Q: How does a nanobody grip a site that combines oily helical side chains, a chain end and positive charges? The target is an FeoC-type helix-turn-helix transcriptional regulator from Vibrionaceae.

The target sequence: MILQQLKQYIEQHGRSSRSNLATHFGMSADGVEAMLAVWIRKGLIGKELVGCDSDGCCQSAKEVWYRCLDANELSVTVMR

The starting nanobody: EVQLVESGGGLVQPGRSLTLSCAASGFNILDYMMGWYRQAPGKQRELVAAIVDDKNMQADSVKGRFTISRDNAKNSIYLQMNSLRPEDTALYYCAAEYFLIYDDSPYWGQGTQVTVSS

Co-folded model of the target and the binder:
């Protein structure tokens, strides 16, 4: 199923960009984000917002990456 | 008892429209990612469209032509298929994919056939 396939892909290939996932699975970047939100809410996948203008709130991130989380990690991080 | 029952498939000419329905029982569709998959003869089953929370998506191959929707009161999802093409010919499945830890998902329907032929 697509939710499990997305999670397994990130587990196997490591940190993965939203655009690469979208291309690999044949769907939009928004579609990738919507489905991975399930795993982010469960604390199993982390979202990295890269290339933001400011810390904390980033609506214009240049890149979005996803990775598996270890215990005590944040589900969403902002990176410059 | 979990069930997913698809309906609305049929034979149609290219360029026409169909609406598929999927009625769920035994669980609340709001707790799942609900989706439509399809499988053409000799090919692997592929995602067509999905809806989770208030967000939906379509596969690139059907973007702009197919729309998934949800009716919470009827515990049902729908697939509006417009501008149908012969390559859309497939068995279409309704599916519910794991959203809660305590469930034995995924759940699948038996499928409804869509054939697009001139």
């Amino acid at each position: 199923m697509i939710l499990q396939q997305l999670k397994q892909y990130i587990e196997q290939h490591g940190r993965s960009s939203r655009s690469n996932l979208a291309t690999h699975f044949g769907m939009s970047a928004d579609g990738v984000e919507a489905m991975l939100a399930v795993w982010i809410r469960k604390g199993l996948i982390g979202k990295e917002l890269v290339g933001c203008d400011s810390d904390g709130c980033c609506q214009s991130a240049k890149e979005v990456w996803y990775r598996c989380l270890d215990a005590n990690e944040l589900s969403v991080t902002v990176m410059r | 008892e979990v069930q997913l029952v698809e309906s609305g498939g049929g034979l149609v000419q290219p360029g026409r429209s169909l609406t598929l329905s999927c009625a769920a029982s035994g669980f609340n569709i709001l707790d799942y990612m609900m989706g439509w998959y399809r499988q053409a003869p000799g090919k692997q089953r592929e995602l067509v469209a999905a809806i989770v929370d208030d967000k939906n998506m379509q596969a690139d191959s059907v973007k702009g032509r197919f729309t998934i929707s949800r009716d919470n009161a009827k515990n049902s999802i729908y697939l509006q298929m417009n501008s149908l093409r012969p390559e859309d010919t497939a068995l279409y499945y309704c599916a519910a994919e794991y959203f809660l830890i305590y469930d034995d998902s995924p759940y699948w329907g038996q499928g409804t056939q869509v054939t697009v032929s001139s």

A: It has to bury nonpolar surface without stranding polar groups. All structures and binding outcomes in this ranked series are computed, not measured. Numbering runs sequentially along each chain, without an antibody scheme.

Q: In the binder's CDR3, Leu100 and Ile101 graze target Lys42. Tell me if Leu100→Pro + Ile101→Pro compromises binding.

A: No, predicted binding is intact, and the starting design remains the current lead. Pro100 rests on target Trp39 and Pro101 has no steady contact, so the original side chains seem dispensable.

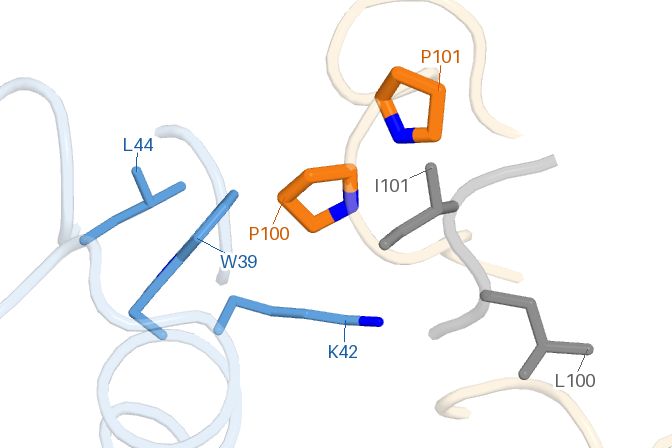
Leu100→Pro + Ile101→Pro near target Trp39, Lys42 and Leu44 (blue), with old side chains (gray) overlaid on the new (orange). Dashes in these pictures mark polar contacts in a single prediction; the description keeps to bonds found in a majority of the models.

Q: Met57 in CDR2 lies against target Met27, Gly31 and Met35. With Met57→Ile, is binding tightened or loosened?

A: Tightened, by the look of the prediction, making this the current lead. Ile57 keeps Gly31 and Met35, while binder Val52 replaces Lys55 against target Ala34. A shorter, branched side chain may fit this helix better.

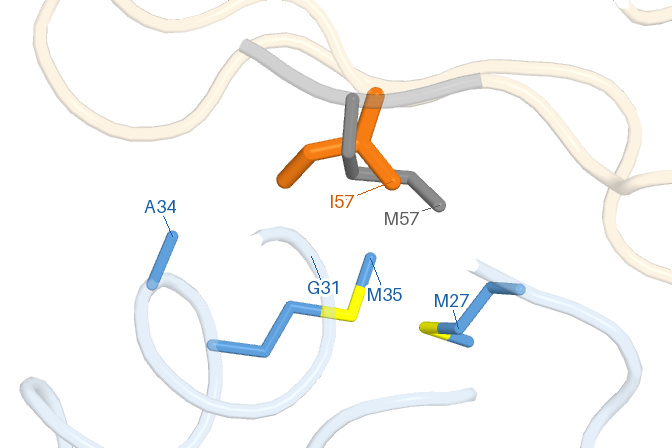
Met57→Ile beside target Met27, Gly31, Ala34 and Met35.

Q: Ala50 in CDR2 just reaches target Met35. Should I expect Ala50→Met to leave binding intact, or change it?

A: Expect a change for the worse. Met50 meets target Ile2 and Met35, but binder Met33 loses both, suggesting that the added bulk displaces a neighbour.

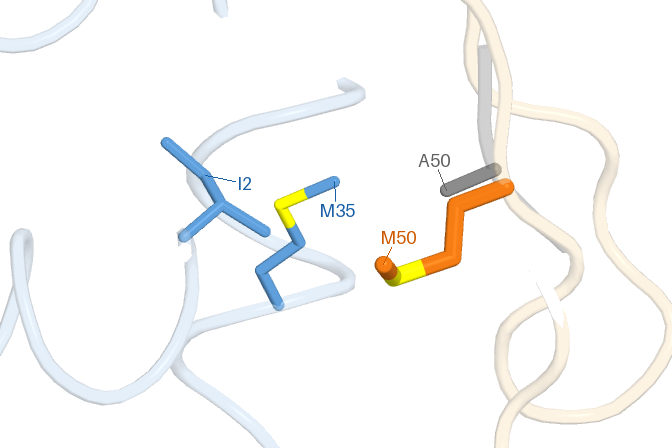
Ala50→Met beside target Ile2 and Met35.

Q: Ala59, also in CDR2, brushes target Gly26, as Ala50 does Met35. Would you keep the Ala50→Trp + Ala59→Thr variant or drop it?

A: Drop it; predicted binding suffers greatly. No reliable binding arrangement emerges, so contacts can't explain the loss. Crowding at 50 would fit the methionine result, though Thr59 may contribute.

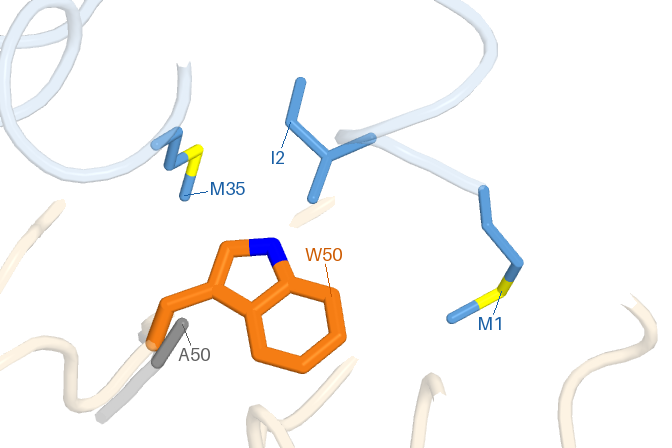
Ala50→Trp with target Met1, Ile2 and Met35.

Q: Binder Ile57 covers target Gly31 and Met35, and Ile101 skims target Lys42. Tell me if Ile57→Thr + Ile101→Ala compromises binding.

A: Yes, modelled binding is compromised. Thr57 keeps only Gly31, and Ala101 has no lasting contact. Lost nonpolar packing on Met35 is a plausible cause, but the changes aren't separated.

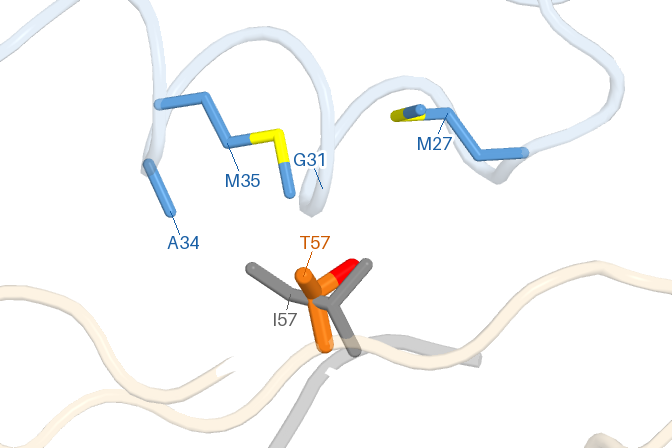
Ile57→Thr beside target Met27, Gly31, Ala34 and Met35.

Q: In CDR3, Tyr98 has no steady partner, while Phe99 touches target Val38 and hydrogen-bonds through its backbone to target Lys42. Does Tyr98→Ser + Phe99→Ile tighten or loosen binding?

A: It tightens predicted binding greatly, and both changes join the current lead. Ser98 grazes target Leu3 and Lys42, Ile99 keeps Val38 without the hydrogen bond, and binder Lys55 regains target Ala34. Shedding aromatic bulk may help the loop settle, though neither change can take sole credit.

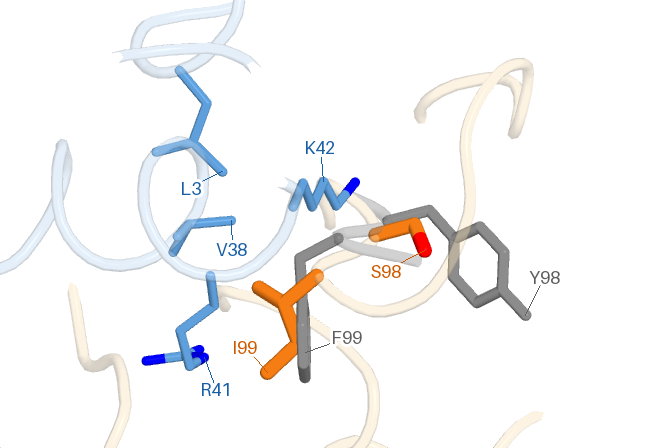
Tyr98→Ser + Phe99→Ile near target Leu3, Val38, Arg41 and Lys42.

Q: Glu97 in CDR3 contacts target Met1 and Leu3 and hydrogen-bonds to the backbone of Ile2, Leu3 and Gln4. Binder Tyr107 brushes Met1. Should I expect Glu97→Gln + Tyr107→Ala to leave binding intact?

A: No, expect it to become much worse. Gln97 retains the packing but loses those hydrogen bonds, and Ala107 makes no stable contact. A carboxylate probably suits the exposed NH groups at the helix's start better than a neutral amide, although losing Tyr107 may also matter.

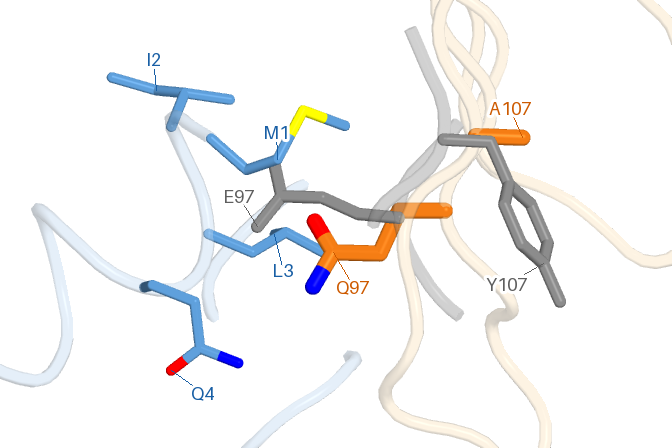
Glu97→Gln + Tyr107→Ala near target Met1, Ile2, Leu3 and Gln4.

Q: In CDR3, Ala96 lightly touches target Met1 and Pro106 rests against it. Would you keep Ala96→Glu + Pro106→Trp?

A: Drop it; computed binding suffers. Trp106 reaches target Met1 and Gln4, but Glu96 has no steady partner, and binder Ala95 and Lys55 lose their packing. Either the charge or the bulk may disturb the fit around Met1.

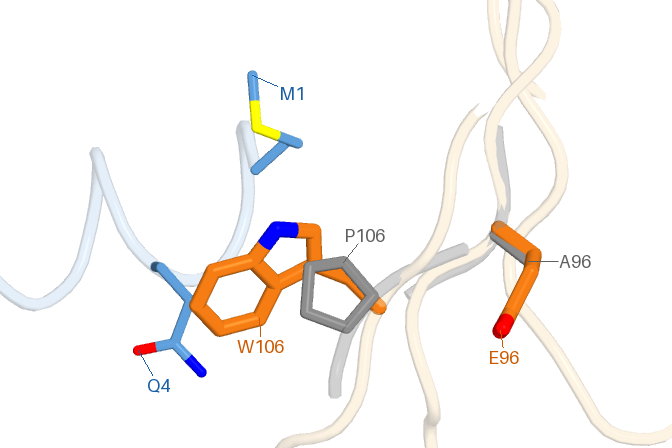
Ala96→Glu + Pro106→Trp near target Met1 and Gln4.

Q: Val52 in CDR2 sits on target Ala34. With Val52→Leu, is binding tightened or loosened?

A: Loosened, according to the prediction. Leu52 meets target Val38 instead, perhaps being too long to nestle against Ala34.

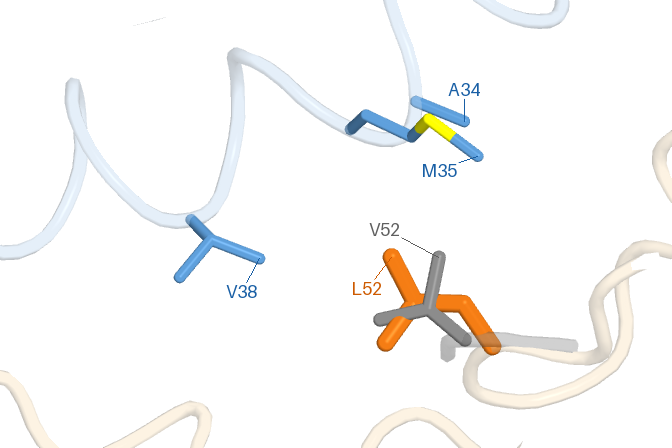
Val52→Leu beside target Ala34, Met35 and Val38.

Q: Binder Ala59 skims target Gly26, and Glu97 caps the target's first helix. Should I expect Ala59→Leu + Glu97→His to change binding?

A: Yes, predicted binding is far worse. His97 keeps only target Leu3, Leu59 merely grazes target Phe25, Gly26 and Met27, and binder Asp60 loses Met27. The missing helix cap is again the likely cause, with Leu59 possibly adding to it.

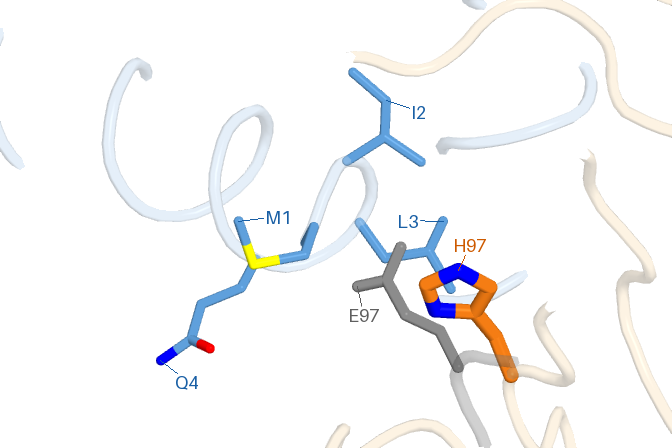
Glu97→His beside target Met1, Ile2, Leu3 and Gln4.

Q: Binder Ile99 leans on target Val38. Tell me if Ile99→Leu compromises binding.

A: No, modelled binding is intact; the current lead retains Ile99. Leu99 also covers Val38, so either shape seems adequate, even though binder Met33 loses target Ile2.

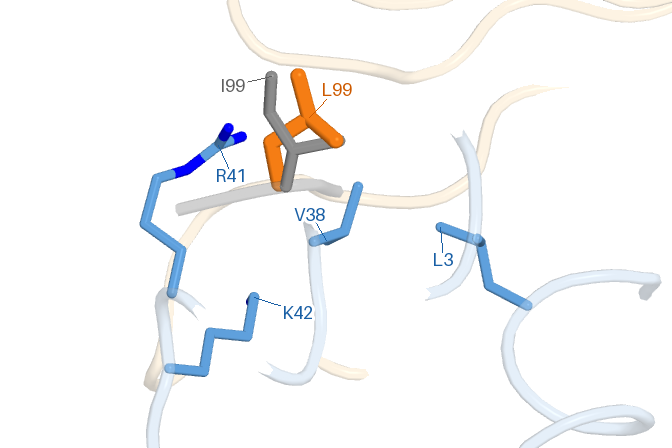
Ile99→Leu near target Leu3, Val38, Arg41 and Lys42.

Q: Met33 in CDR1 contacts target Ile2, Leu3 and Met35, and binder Pro106 contacts target Met1. Does Met33→Leu + Pro106→Ser tighten or loosen binding?

A: It tightens it in the prediction, and this becomes the current lead. Both positions keep their partners. Binder Ile57 gains target Met27, while target Lys42 gains a hydrogen bond with binder Asp103's backbone and a salt bridge with Asp104. Leucine may fit more snugly, or serine may free CDR3 to reach Lys42.

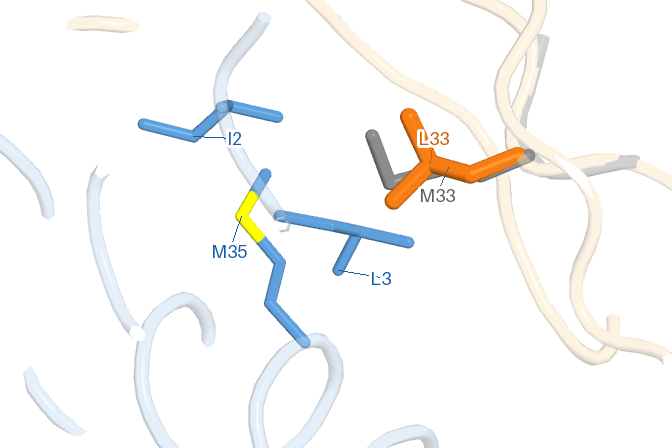
Met33→Leu beside target Ile2, Leu3 and Met35.

Q: In CDR2, Asp54 has no regular partner, and Ile57 spans target Met27, Gly31 and Met35. Should I expect Asp54→Ser + Ile57→Val to leave binding intact, or change it?

A: Expect it intact, with the current lead unchanged. Ser54 stays unengaged and Val57 keeps the same partners, suggesting that a branched nonpolar group suffices.

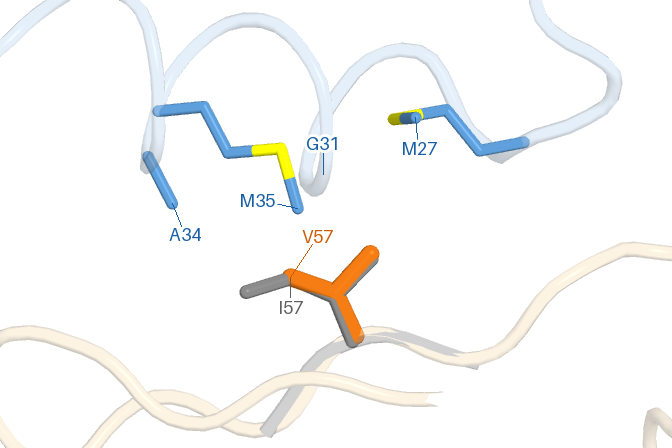
Ile57→Val beside target Met27, Gly31, Ala34 and Met35.

Q: Asp31 in CDR1 makes no lasting target contact. Would you keep Asp31→Ser or drop it?

A: Either way; predicted binding hardly shifts, so the current lead stands. Ser31 is equally uninvolved, which probably explains it.

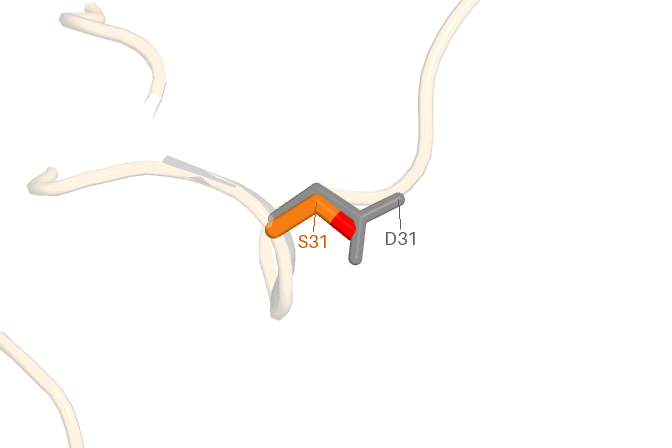
Asp31→Ser, with no target residue close enough to draw.

Q: Binder Leu33 touches target Ile2, Leu3 and Met35, and Asp104 pairs with target Lys42. Tell me if Leu33→Ile + Asp104→Ser compromises binding.

A: Yes, computed binding weakens. Ile33 loses Ile2, Ser104 forms no salt bridge, and binder Lys55 and Ile57 lose target Ala34 and Met27, respectively. Poorer packing, lost charge or both could be responsible.

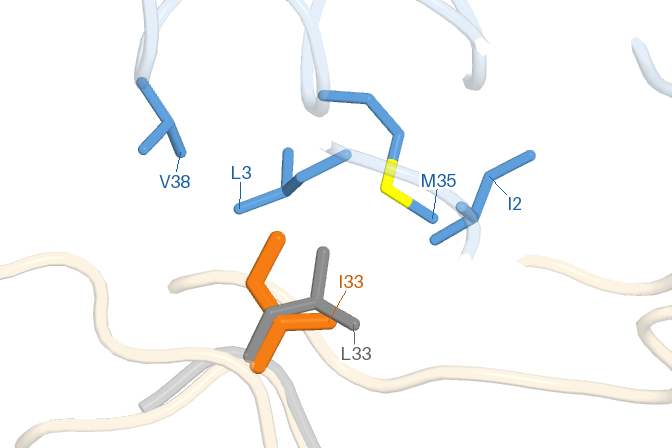
Leu33→Ile near target Ile2, Leu3, Met35 and Val38.

Q: Gln58 in CDR2 brushes target Met27, and binder Ser106 lies against target Met1. With Gln58→Tyr + Ser106→Tyr, is binding tightened or loosened?

A: Seemingly neither in the prediction, so the current lead stays. Tyr58 skims target Gly26 and Met27, and Tyr106 keeps Met1. Binder Asp104's salt bridge and Asp60's hydrogen bond to Met27 disappear, suggesting that neither is essential.

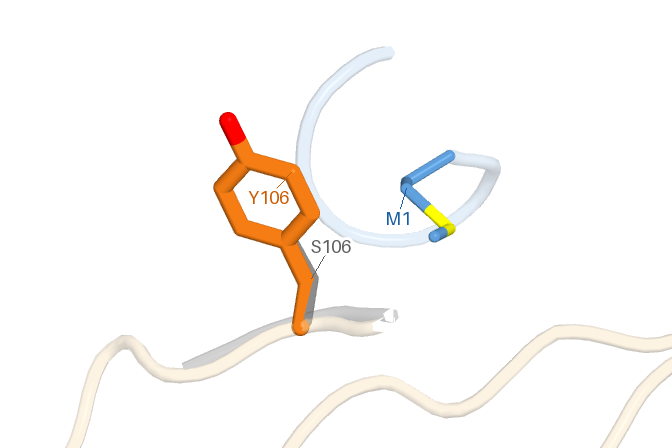
Ser106→Tyr beside target Met1.

Q: Asp53 in CDR2 forms a salt bridge with target Arg41, and Ala95 in CDR3 grazes target Met1. Should I expect Asp53→Gly + Ala95→Gly to change binding?

A: Expect it to stay intact; neither change is carried forward. Gly95 still grazes Met1, but the salt bridge goes and binder Val52 leaves target Ala34. A new hydrogen bond from binder Ile99's backbone to Arg41 may compensate.

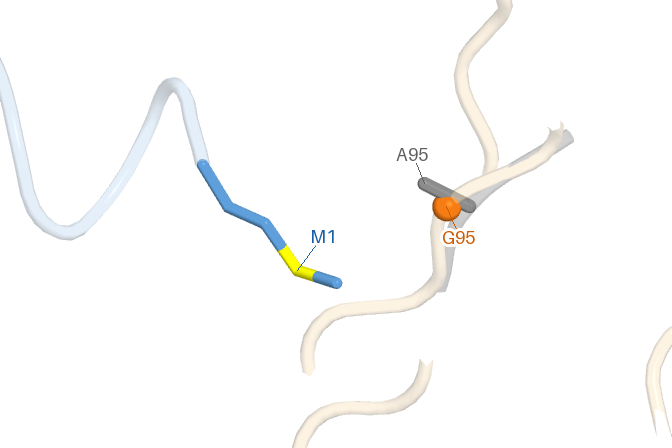
Ala95→Gly beside target Met1.

Q: Which design ranks best overall?

A: The one carrying Met33→Leu + Met57→Ile + Tyr98→Ser + Phe99→Ile + Pro106→Ser. Its predicted binding is far better than the start's, and its interface is confidently modelled.

Its sequence: EVQLVESGGGLVQPGRSLTLSCAASGFNILDYLMGWYRQAPGKQRELVAAIVDDKNIQADSVKGRFTISRDNAKNSIYLQMNSLRPEDTALYYCAAESILIYDDSSYWGQGTQVTVSS

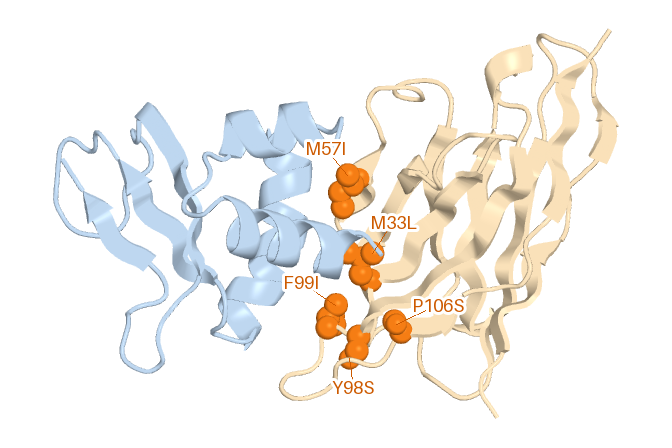
The final complex, with the target pale blue, the binder pale orange and changed side chains as orange spheres.

Q: What does this target want from a binder?

A: The predictions favor glutamate at binder position 97, capping the target's first helix, with framework Tyr37, Leu47 and Trp108 around target Met1 and Ile2. They also favor moderately sized aliphatic binder residues: leucine at 33 against target Ile2, Leu3 and Met35, valine at 52 on Ala34, isoleucine or valine at 57 over Gly31 and Met35, and isoleucine or leucine at 99 on Val38. Serines at 98 and 106 belong to the best design, but their separate contributions are unknown, and salt bridges to target Arg41 and Lys42 look negotiable.

The predictions argue against enlarging binder Ala50 or Val52 and, on the evidence of paired changes, against a polar residue at 57 or losing the carboxylate at 97.